The target is a primate (Catarrhini) S100 protein: MSDCYTELEKAVIVLVENFYKYVSKYSLVKNKISKSSFREMLQKELNHMLSDTGNRKAADKLIQNLDANHDGRISFDEYWTLIGGITGPIAKLIREQEQQSSS

The starting binder is an antibody Fv: VH: EVQLVQSGAEVKKPGSSVKVSCKASGGTFSESYYSWVRQAPGQGLEWMGVIGLFEDAINYAQKFQGRVTITADESTSTAYMELSSLRSEDTAVYYCARSAEGGSPSLMLYWGQGTLVTVSS VL: NFMLTQPHSVSESPGKTVTISCTRSSGNIGSGFVQWYQQRPGSAPTTVIYEDDKRPSGVPDRFSGSIDSSSNSASLTISGLKTEDEADYYCQSYDSSIGTAVFGGGTKLTVL

Predicted starting complex, target first:
């Protein structure tokens, strides 16, 4: 089954499936997760990325902003926004490496 | 502090209905799940259903589907359970229970004192 | 749907440790949270463990919960048994696929 997907497709599927694995325990309609349980999920599943102080602060800020705009629950779209936020430093690092090597 | 206070004991005839109330205090009423559980004399705990106002969701145990109605009134912070077509086997203590705010729908963290419903002819 | 099986009764002496098992008949025990409730005679249940292994405020740390995926079971462990621990204990899990809770049959703990 997974062999018919590209590596990029597999990565996207894992991100989606991981969110819904946790949501199934916290929601009757299976579409949102509590803010506290979401923080626990991030610590368990993204442990190495969140041990970097920059990533931890970015994640905490995104979770804080989501709480201000929400009733204490996190939707899939908000989760996806957080994933984009914590991967930004990775993209910056890759761009910096390419600039150094392009001479 | 969270408290759940239920309505008083009731004596009912077979074929009638009963509506038990559960008034919550402490915390934000609409941010918790409210579950109903009953216990017949000398028996174990039996789950009846749950309501989550913030999700607009209600689930019932299959055994009670069609006879149980769970509602809530946010303005009075009160959950209700109504059981219709009562039989002698419905004689039990009926409990309400409240989850943590943002907790699992399965969580029964705080319990009411129970309401004895006796069904006899 | 699944069933949760508990021993009917357990007994142990004051100061000792007892473990009450809760075995799920089908599906994975880890797919839903497990709670544990204590009920003394004539009283409402109280929650002693929630979300597998967490204690509510006021519950002594001698109460602990655990999950064992290999035996498809949950356990409540009570160390330093006191006579006040004599009660019925119920495990409860959640079938997230249909949004329903399931109780075990209950275990009577006697402290001799």
């Amino acid at each position: 089954m997974s062999d018919c997907y590209t590596e990029l497709e597999k990565a996207v599927i894992v991100l989606v499936e991981n969110f819904y694995k946790y949501v199934s325990k916290y929601s009757l309609v299976k579409n949102k997760i509590s803010k506290s349980s979401f923080r626990e999920m991030l610590q368990k599943e993204l442990n190495h990325m969140l041990s970097d102080t920059g990533n931890r602060k970015a994640a905490d800020k995104l979770i804080q902003n989501l709480d201000a705009n929400h009733d204490g629950r996190i939707s899939f779209d908000e989760y996806w926004t957080l994933i984009g936020g914590i991967t930004g430093p990775i993209a910056k690092l890759i761009r910096e490496q390419e600039q150094q090597s392009s001479s | 502090e969270v408290q759940l206070v239920q309505s008083g004991a009731e004596v009912k005839k077979p074929g009638s209905s009963v509506k038990v109330s559960c008034k919550a205090s402490g915390g934000t009423f609409s941010e918790s799940y409210y579950s109903w559980v009953r216990q017949a004399p000398g028996q174990g705990l039996e789950w009846m259903g749950v309501i989550g106002l913030f999700e607009d969701a209600i689930n019932y145990a299959q055994k009670f589907q069609g006879r149980v109605t769970i509602t809530a009134d946010e303005s009075t912070s009160t959950a209700y359970m109504e059981l219709s077509s009562l039989r002698s086997e419905d004689t039990a203590v009926y409990y309400c229970a409240r989850s943590a705010e943002g907790g699992s729908p399965s969580l029964m963290l705080y319990w009411g004192q129970g309401t004895l419903v006796t069904v006899s002819s | 749907n699944f069933m949760l099986t508990q021993p009917h009764s357990v007994s142990e002496s004051p100061g000792k440790t007892v473990t009450i098992s809760c075995t799920r008949s089908s599906g994975n025990i880890g797919s839903g949270f497990v709670q544990w409730y204590q009920q003394r005679p004539g009283s409402a249940p109280t929650t002693v463990i929630y979300e597998d292994d967490k204690r509510p405020s006021g519950v002594p740390d001698r109460f602990s919960g655990s999950i064992d995926s290999s035996s498809n079971s949950a356990s409540l462990t009570i160390s330093g048994l006191k006579t006040e621990d004599e009660a019925d204990y119920y495990c409860q899990s959640y079938d997230s696929s249909i949004g329903t809770a399931v109780f075990g049959g209950g275990t009577k703990l006697t402290v001799l």

The site runs from a helical stretch of the target (S24, K25, Y26) through a loop (S27 to K30, and S34) into a helix bearing K35, S36, S37, R39, E40 and K44. Another loop adds D71 and R73.

Antibody residues are marked HC (heavy chain) or LC (light chain) and numbered sequentially along each chain; unmarked residues belong to the target. All structures and effects here are a model's predictions, unverified by measurement. Each variant is compared with the parent sequence, the best design up to that point.

The HC P105V variant is predicted to bind better. The start has no reliable pose, but this variant settles with its CDR-H3 valine against Y26, S27 and L28, hydrogen bonded to Y26 backbone to backbone. Proline restricts a loop and lacks a backbone NH, so replacing it may permit this pairing. The variant becomes the parent sequence.

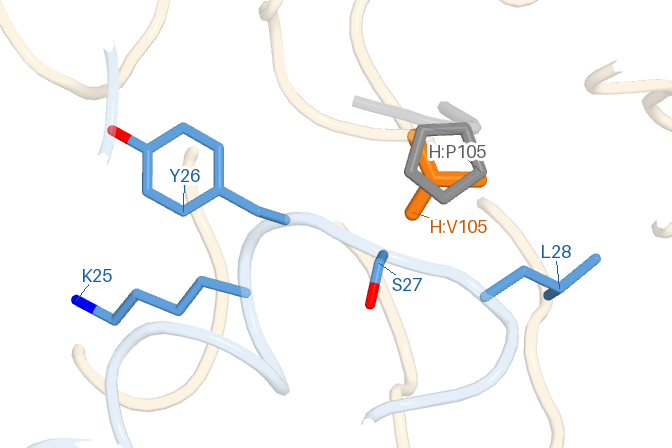
HC P105V beside K25, Y26, S27 and L28, with the old side chain gray, the new one orange and target residues blue. These views use one predicted model apiece and draw its polar contacts as dashes; the text counts only contacts that most of the models share.

The modelled effect of HC A57I + LC F33Q + LC E51Y on binding is strongly detrimental. In the parent, HC A57 rests on L28, LC F33 lies against K25 and Y26, and LC E51 grazes Y26. The variant has no dependable pose. Crowding at L28 or losing the aromatic ring could be responsible, but the changes cannot be separated.

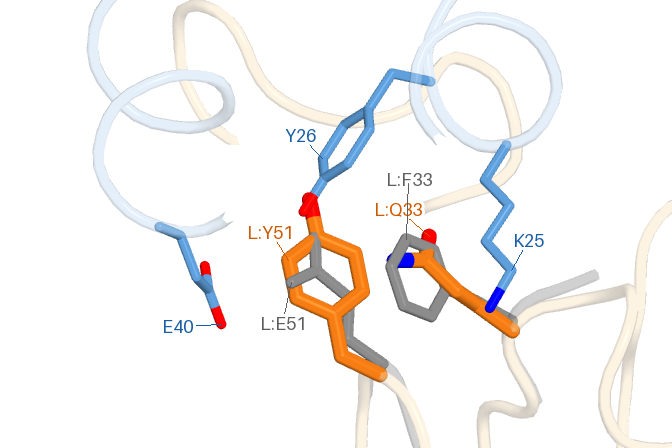
LC F33Q + LC E51Y, overlaid on the parent's pose, near K25, Y26 and E40.

Following HC V50F + HC A57G, predicted binding is greatly reduced, and the model cannot place the antibody with confidence. Both CDR-H2 positions face L28 in the parent, HC V50 only lightly. Phenylalanine may be too large here, while glycine removes the methyl group that meets the leucine.

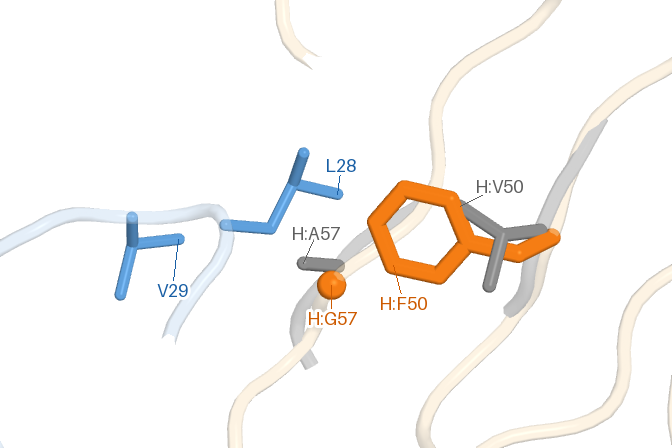
HC V50F + HC A57G, overlaid on the parent's pose, near L28 and V29.

In silico, the affinity of HC E55Q + HC G102R falls far below the parent's. HC E55 ordinarily hydrogen bonds to the L28 backbone and leans on L28 and V29, while the HC G102 backbone bonds to S34 and S37. No convincing pose remains. Perhaps the glutamate's charge matters, or arginine cannot fit where glycine approaches so closely.

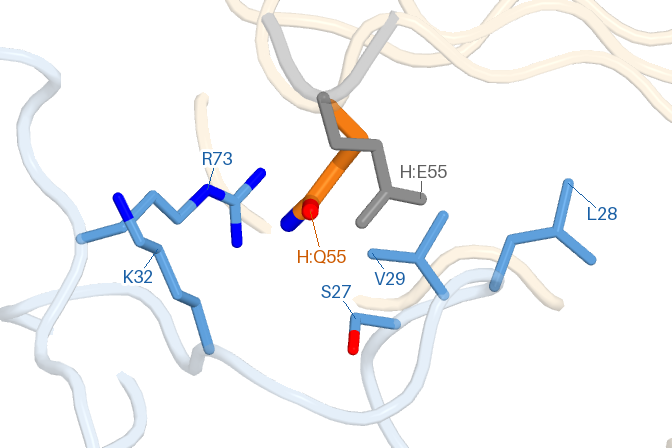
HC E55Q, overlaid on the parent's pose, among S27, L28, V29, K32 and R73.

When HC F54D + LC G32Y is introduced, the modelled complex is weaker. HC 54 trades packing against R73 for hydrogen bonds to S34 and S36, and LC 32 goes from brushing K25 to resting on S24. Further contacts appear, including a hydrogen bond from LC E51 to Y26, so the contacts do not explain the decline.

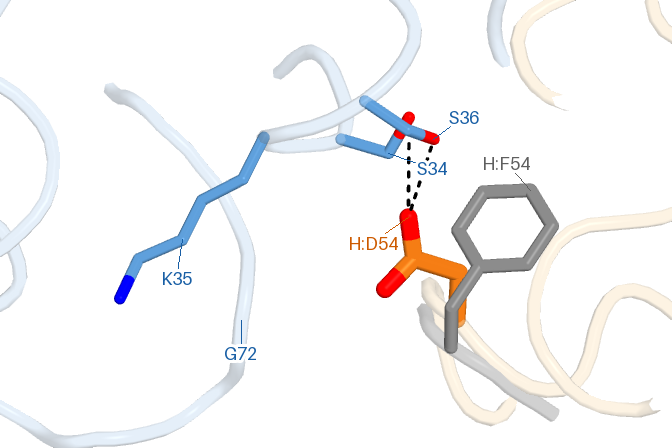
HC F54D near S34, K35, S36 and G72, with the parent overlaid on the variant's pose.

With HC Y33L + HC S104R + LC S96V, the complex seems more loosely bound in the model, and its pose is uncertain. In the parent, HC Y33 hydrogen bonds to the Y26 backbone, HC S104 touches Y26, and LC S96 meets S24 while its backbone bonds to K30. Leucine lacks tyrosine's hydroxyl and both serines give way to bulkier residues, any of which could contribute.

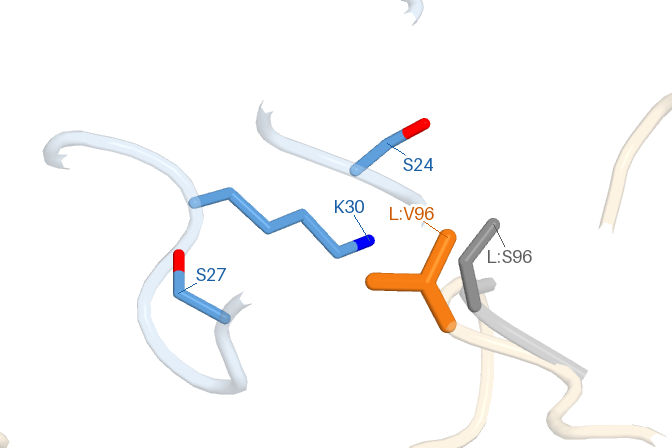
LC S96V, overlaid on the parent's pose, near S24, S27 and K30.

For HC Y33R + HC S104A + LC G30A, the interface is predicted to bind better. HC R33 keeps the bond to the Y26 backbone and adds contact with L28. HC A104 only skims K25 and Y26, and LC A30 retains glycine's backbone bond to K25.

Nearby, HC V50 takes over from HC N59 against L28, the HC V105 backbone bond moves from Y26 to K25, and LC S96 loses its bond to K30. The gain may reflect this resettling and cannot be assigned to one change. All three carry forward.

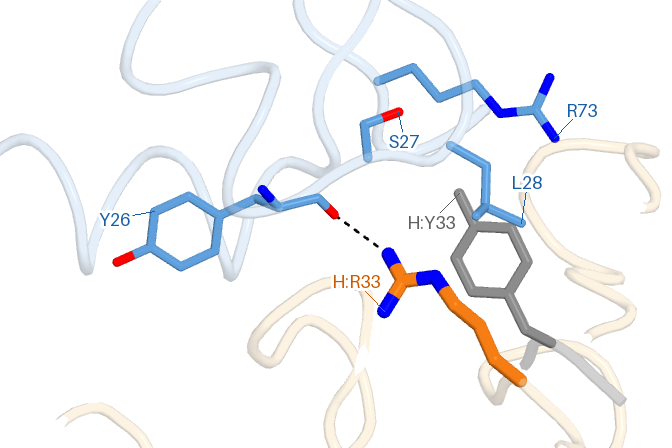
HC Y33R beside Y26, S27, L28 and R73.

The computed effect of HC A100K + HC A104S on binding is about neutral. HC A100 has no lasting target contact, whereas lysine reaches E40 to form a salt bridge, and serine restores packing against Y26. These additions bring no clear benefit, possibly because pairing exposed charges costs them favorable contact with water. The parent sequence stays.

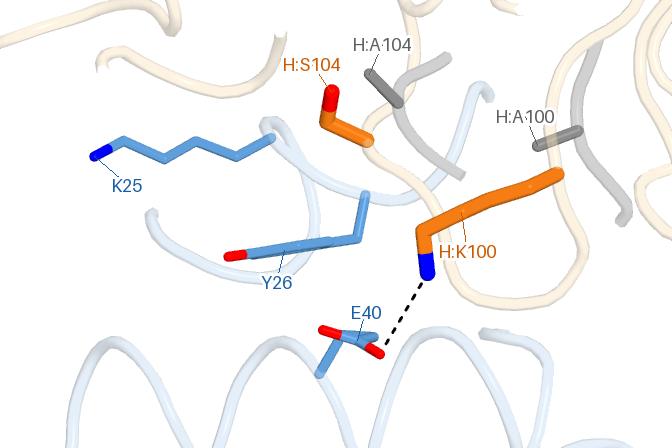
HC A100K + HC A104S with K25, Y26 and E40.

Following HC R33Y + HC F54E, predicted binding is enhanced. Tyrosine makes the same contacts as arginine, with the Y26 backbone and L28. HC 54 gives up R73, stays against S34, and now hydrogen bonds to S34 and to both the side chain and backbone of S36. The HC E55 backbone picks up R73, and HC E31 meets S36. A carboxylate suits these serine hydroxyls, which may explain the gain, though neither change is tested alone. Both enter the parent sequence.

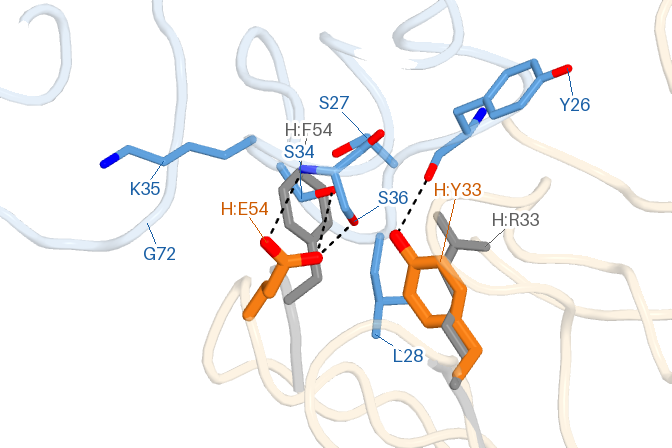
HC R33Y + HC F54E near Y26 to L28 and S34 to S36, with the parent overlaid on the variant's pose.

In silico, affinity declines with HC V50M. Methionine sits against L28 just as valine does, while HC V105 gains contact with K25 and HC A104 loses it with Y26. The longer, more flexible side chain may nudge the target loop out of its best fit.

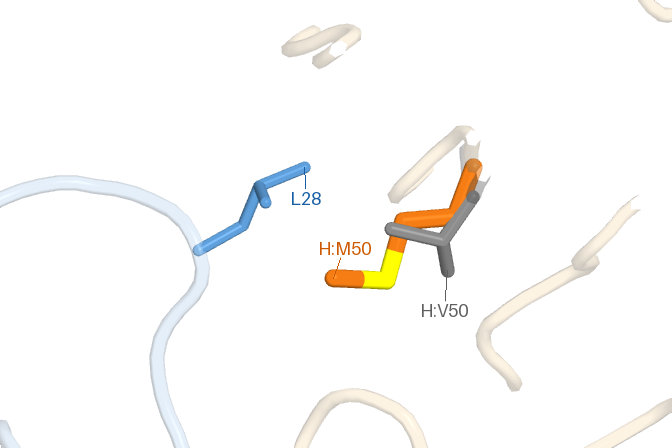
HC V50M beside L28.

When HC E55D + HC G103S + LC F33W is introduced, the complex is expected to be much weaker, with no trustworthy pose. The parent's HC E55 hydrogen bonds with S27, L28 and R73 and contacts V29 and S34, a spread that the shorter aspartate may not cover. Added bulk could also hurt at HC G103, which grazes Y26 and S37, or at LC F33, already against K25 and Y26.

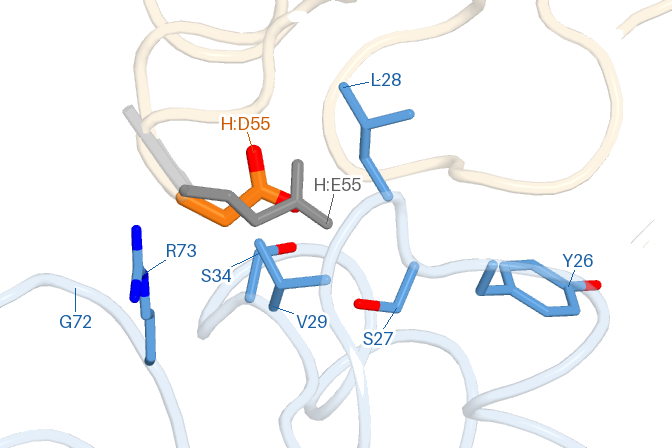
HC E55D, overlaid on the parent's pose, among Y26 to V29, S34, G72 and R73.

With LC G32R, the modelled complex seems about as tightly bound as before. Arginine lies against S24, where glycine only brushed K25. LC S96 swaps packing on S24 for a hydrogen bond to its backbone, the HC V105 backbone bond returns to Y26, and HC V50 leaves L28. These exchanges may cancel, and the change is not kept.

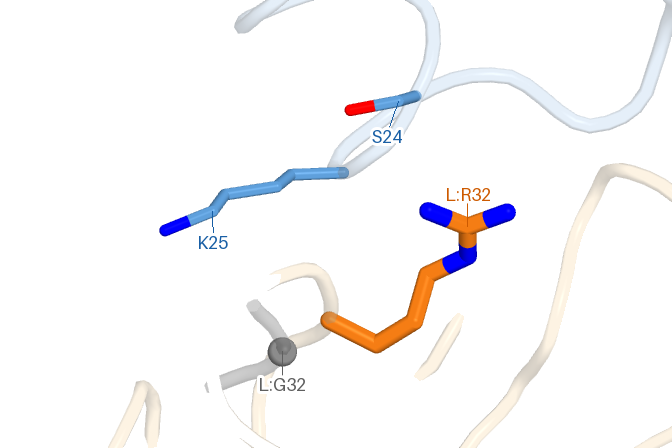
LC G32R beside S24 and K25.

The HC E54T + HC N59L variant is predicted to bind far worse and finds no clear pose. Threonine is uncharged and probably too short to reproduce glutamate's bonds to S34 and S36. HC N59 has only a glancing contact with L28, but leucine there could share the blame.

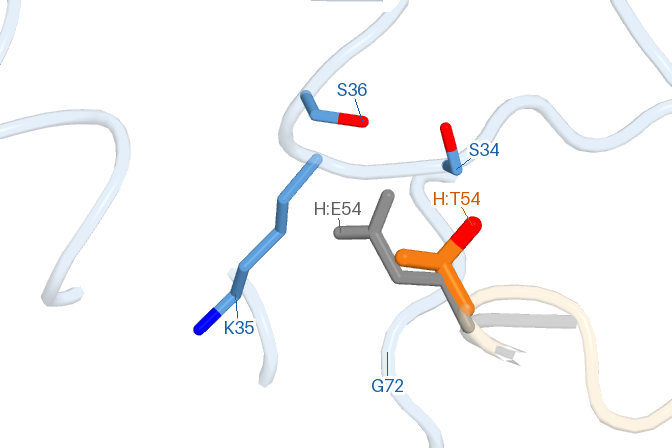
HC E54T, overlaid on the parent's pose, near S34, K35, S36 and G72.

The predicted effect of HC D56S + HC G103Y is strongly detrimental, leaving the pose unresolved. The parent's contacts are faint, HC D56 with R73 and HC G103 with Y26 and S37, so they explain little. Both variants that replace HC G103 fare badly, suggesting that CDR-H3 needs glycine's small size or flexibility, although each includes other changes.

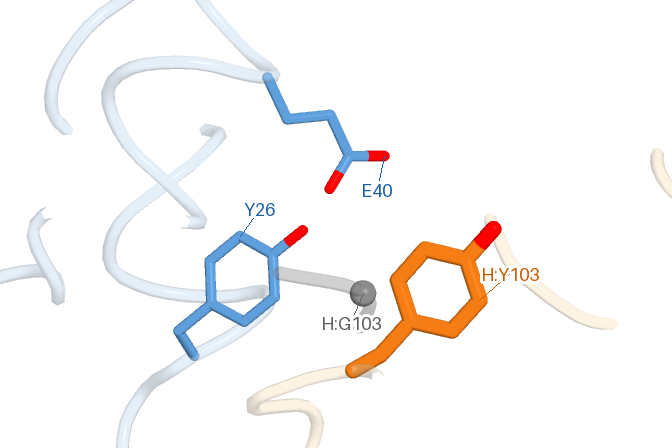
HC G103Y with Y26 and E40.

Following HC E54N + HC G102H + LC S96N, computed binding is reduced. HC N54 hardly reaches S34 and S36, and HC H102 exchanges the backbone bond to S37 for contact with E40. LC N96 still meets S24, while LC E51 loses a salt bridge to K44. The missing polar interactions are a plausible cause.

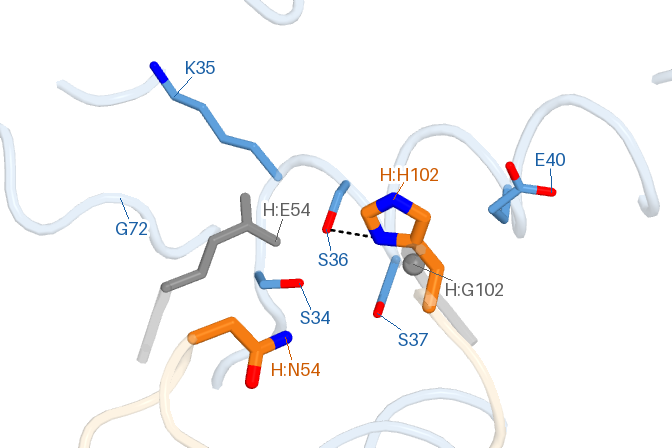
HC E54N + HC G102H near S34 to S37, E40 and G72.

In silico, HC A100K + HC A104S improves affinity over the current parent sequence. Lysine again turns an idle position into a salt bridge with E40, despite the nearby positive charge of K44, and HC 104 touches Y26 as either residue. This pair was neutral before HC R33Y + HC F54E, so its value appears to depend on context. A less positive antibody surface may accommodate the lysine better. Both changes are kept.

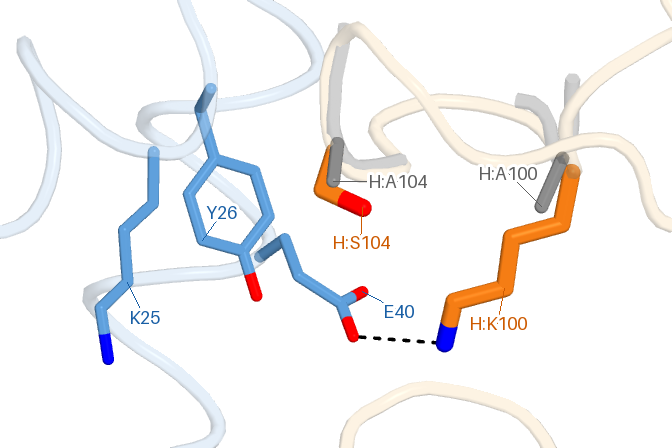
HC A100K + HC A104S beside K25, Y26 and E40.

That variant is the best overall and is predicted to bind far better than the start, with moderate confidence in its interface. Its net changes are HC F54E + HC A100K + HC P105V + LC G30A.

The final sequence is: VH: EVQLVQSGAEVKKPGSSVKVSCKASGGTFSESYYSWVRQAPGQGLEWMGVIGLEEDAINYAQKFQGRVTITADESTSTAYMELSSLRSEDTAVYYCARSKEGGSVSLMLYWGQGTLVTVSS VL: NFMLTQPHSVSESPGKTVTISCTRSSGNIASGFVQWYQQRPGSAPTTVIYEDDKRPSGVPDRFSGSIDSSSNSASLTISGLKTEDEADYYCQSYDSSIGTAVFGGGTKLTVL

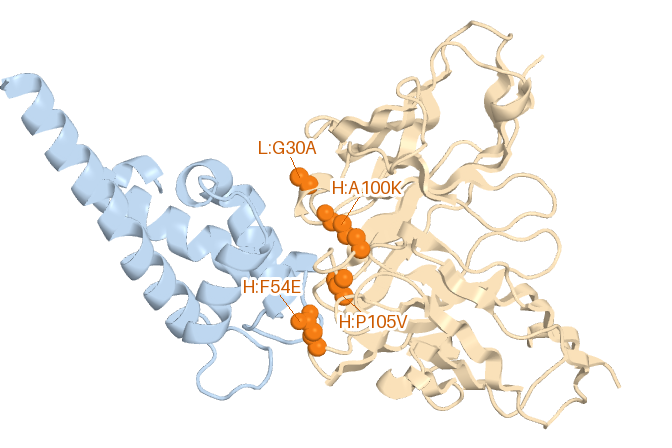
The whole final complex, with the target pale blue, the antibody pale orange and side chains that differ from the start as orange spheres.

Against this target, the predictions favor a close fit around K25 to L28. Valine at HC 105 supplies packing and a backbone hydrogen bond, and is the only change shown to help alone. L28 sits among compact hydrophobic residues, HC V50 and HC A57, together with HC Y33, which also bonds to the Y26 backbone. LC F33 covers K25 and Y26, with small residues at HC 104, LC 30 and LC 96 completing that edge.

Across the rest of the site, the model prefers polar partners: glutamate at HC 54 for S34 and S36, glutamate at HC 55 for the L28 backbone and, in that setting, lysine at HC 100 for E40. LC E51 pairs with K44.

The predictions argue against larger residues at HC 50, shorter ones at HC 54 or HC 55, proline at HC 105, and replacing the glycines at HC 102 and HC 103. Most of these cautions rest on combined changes, so they are firmest at HC 50 and HC 105.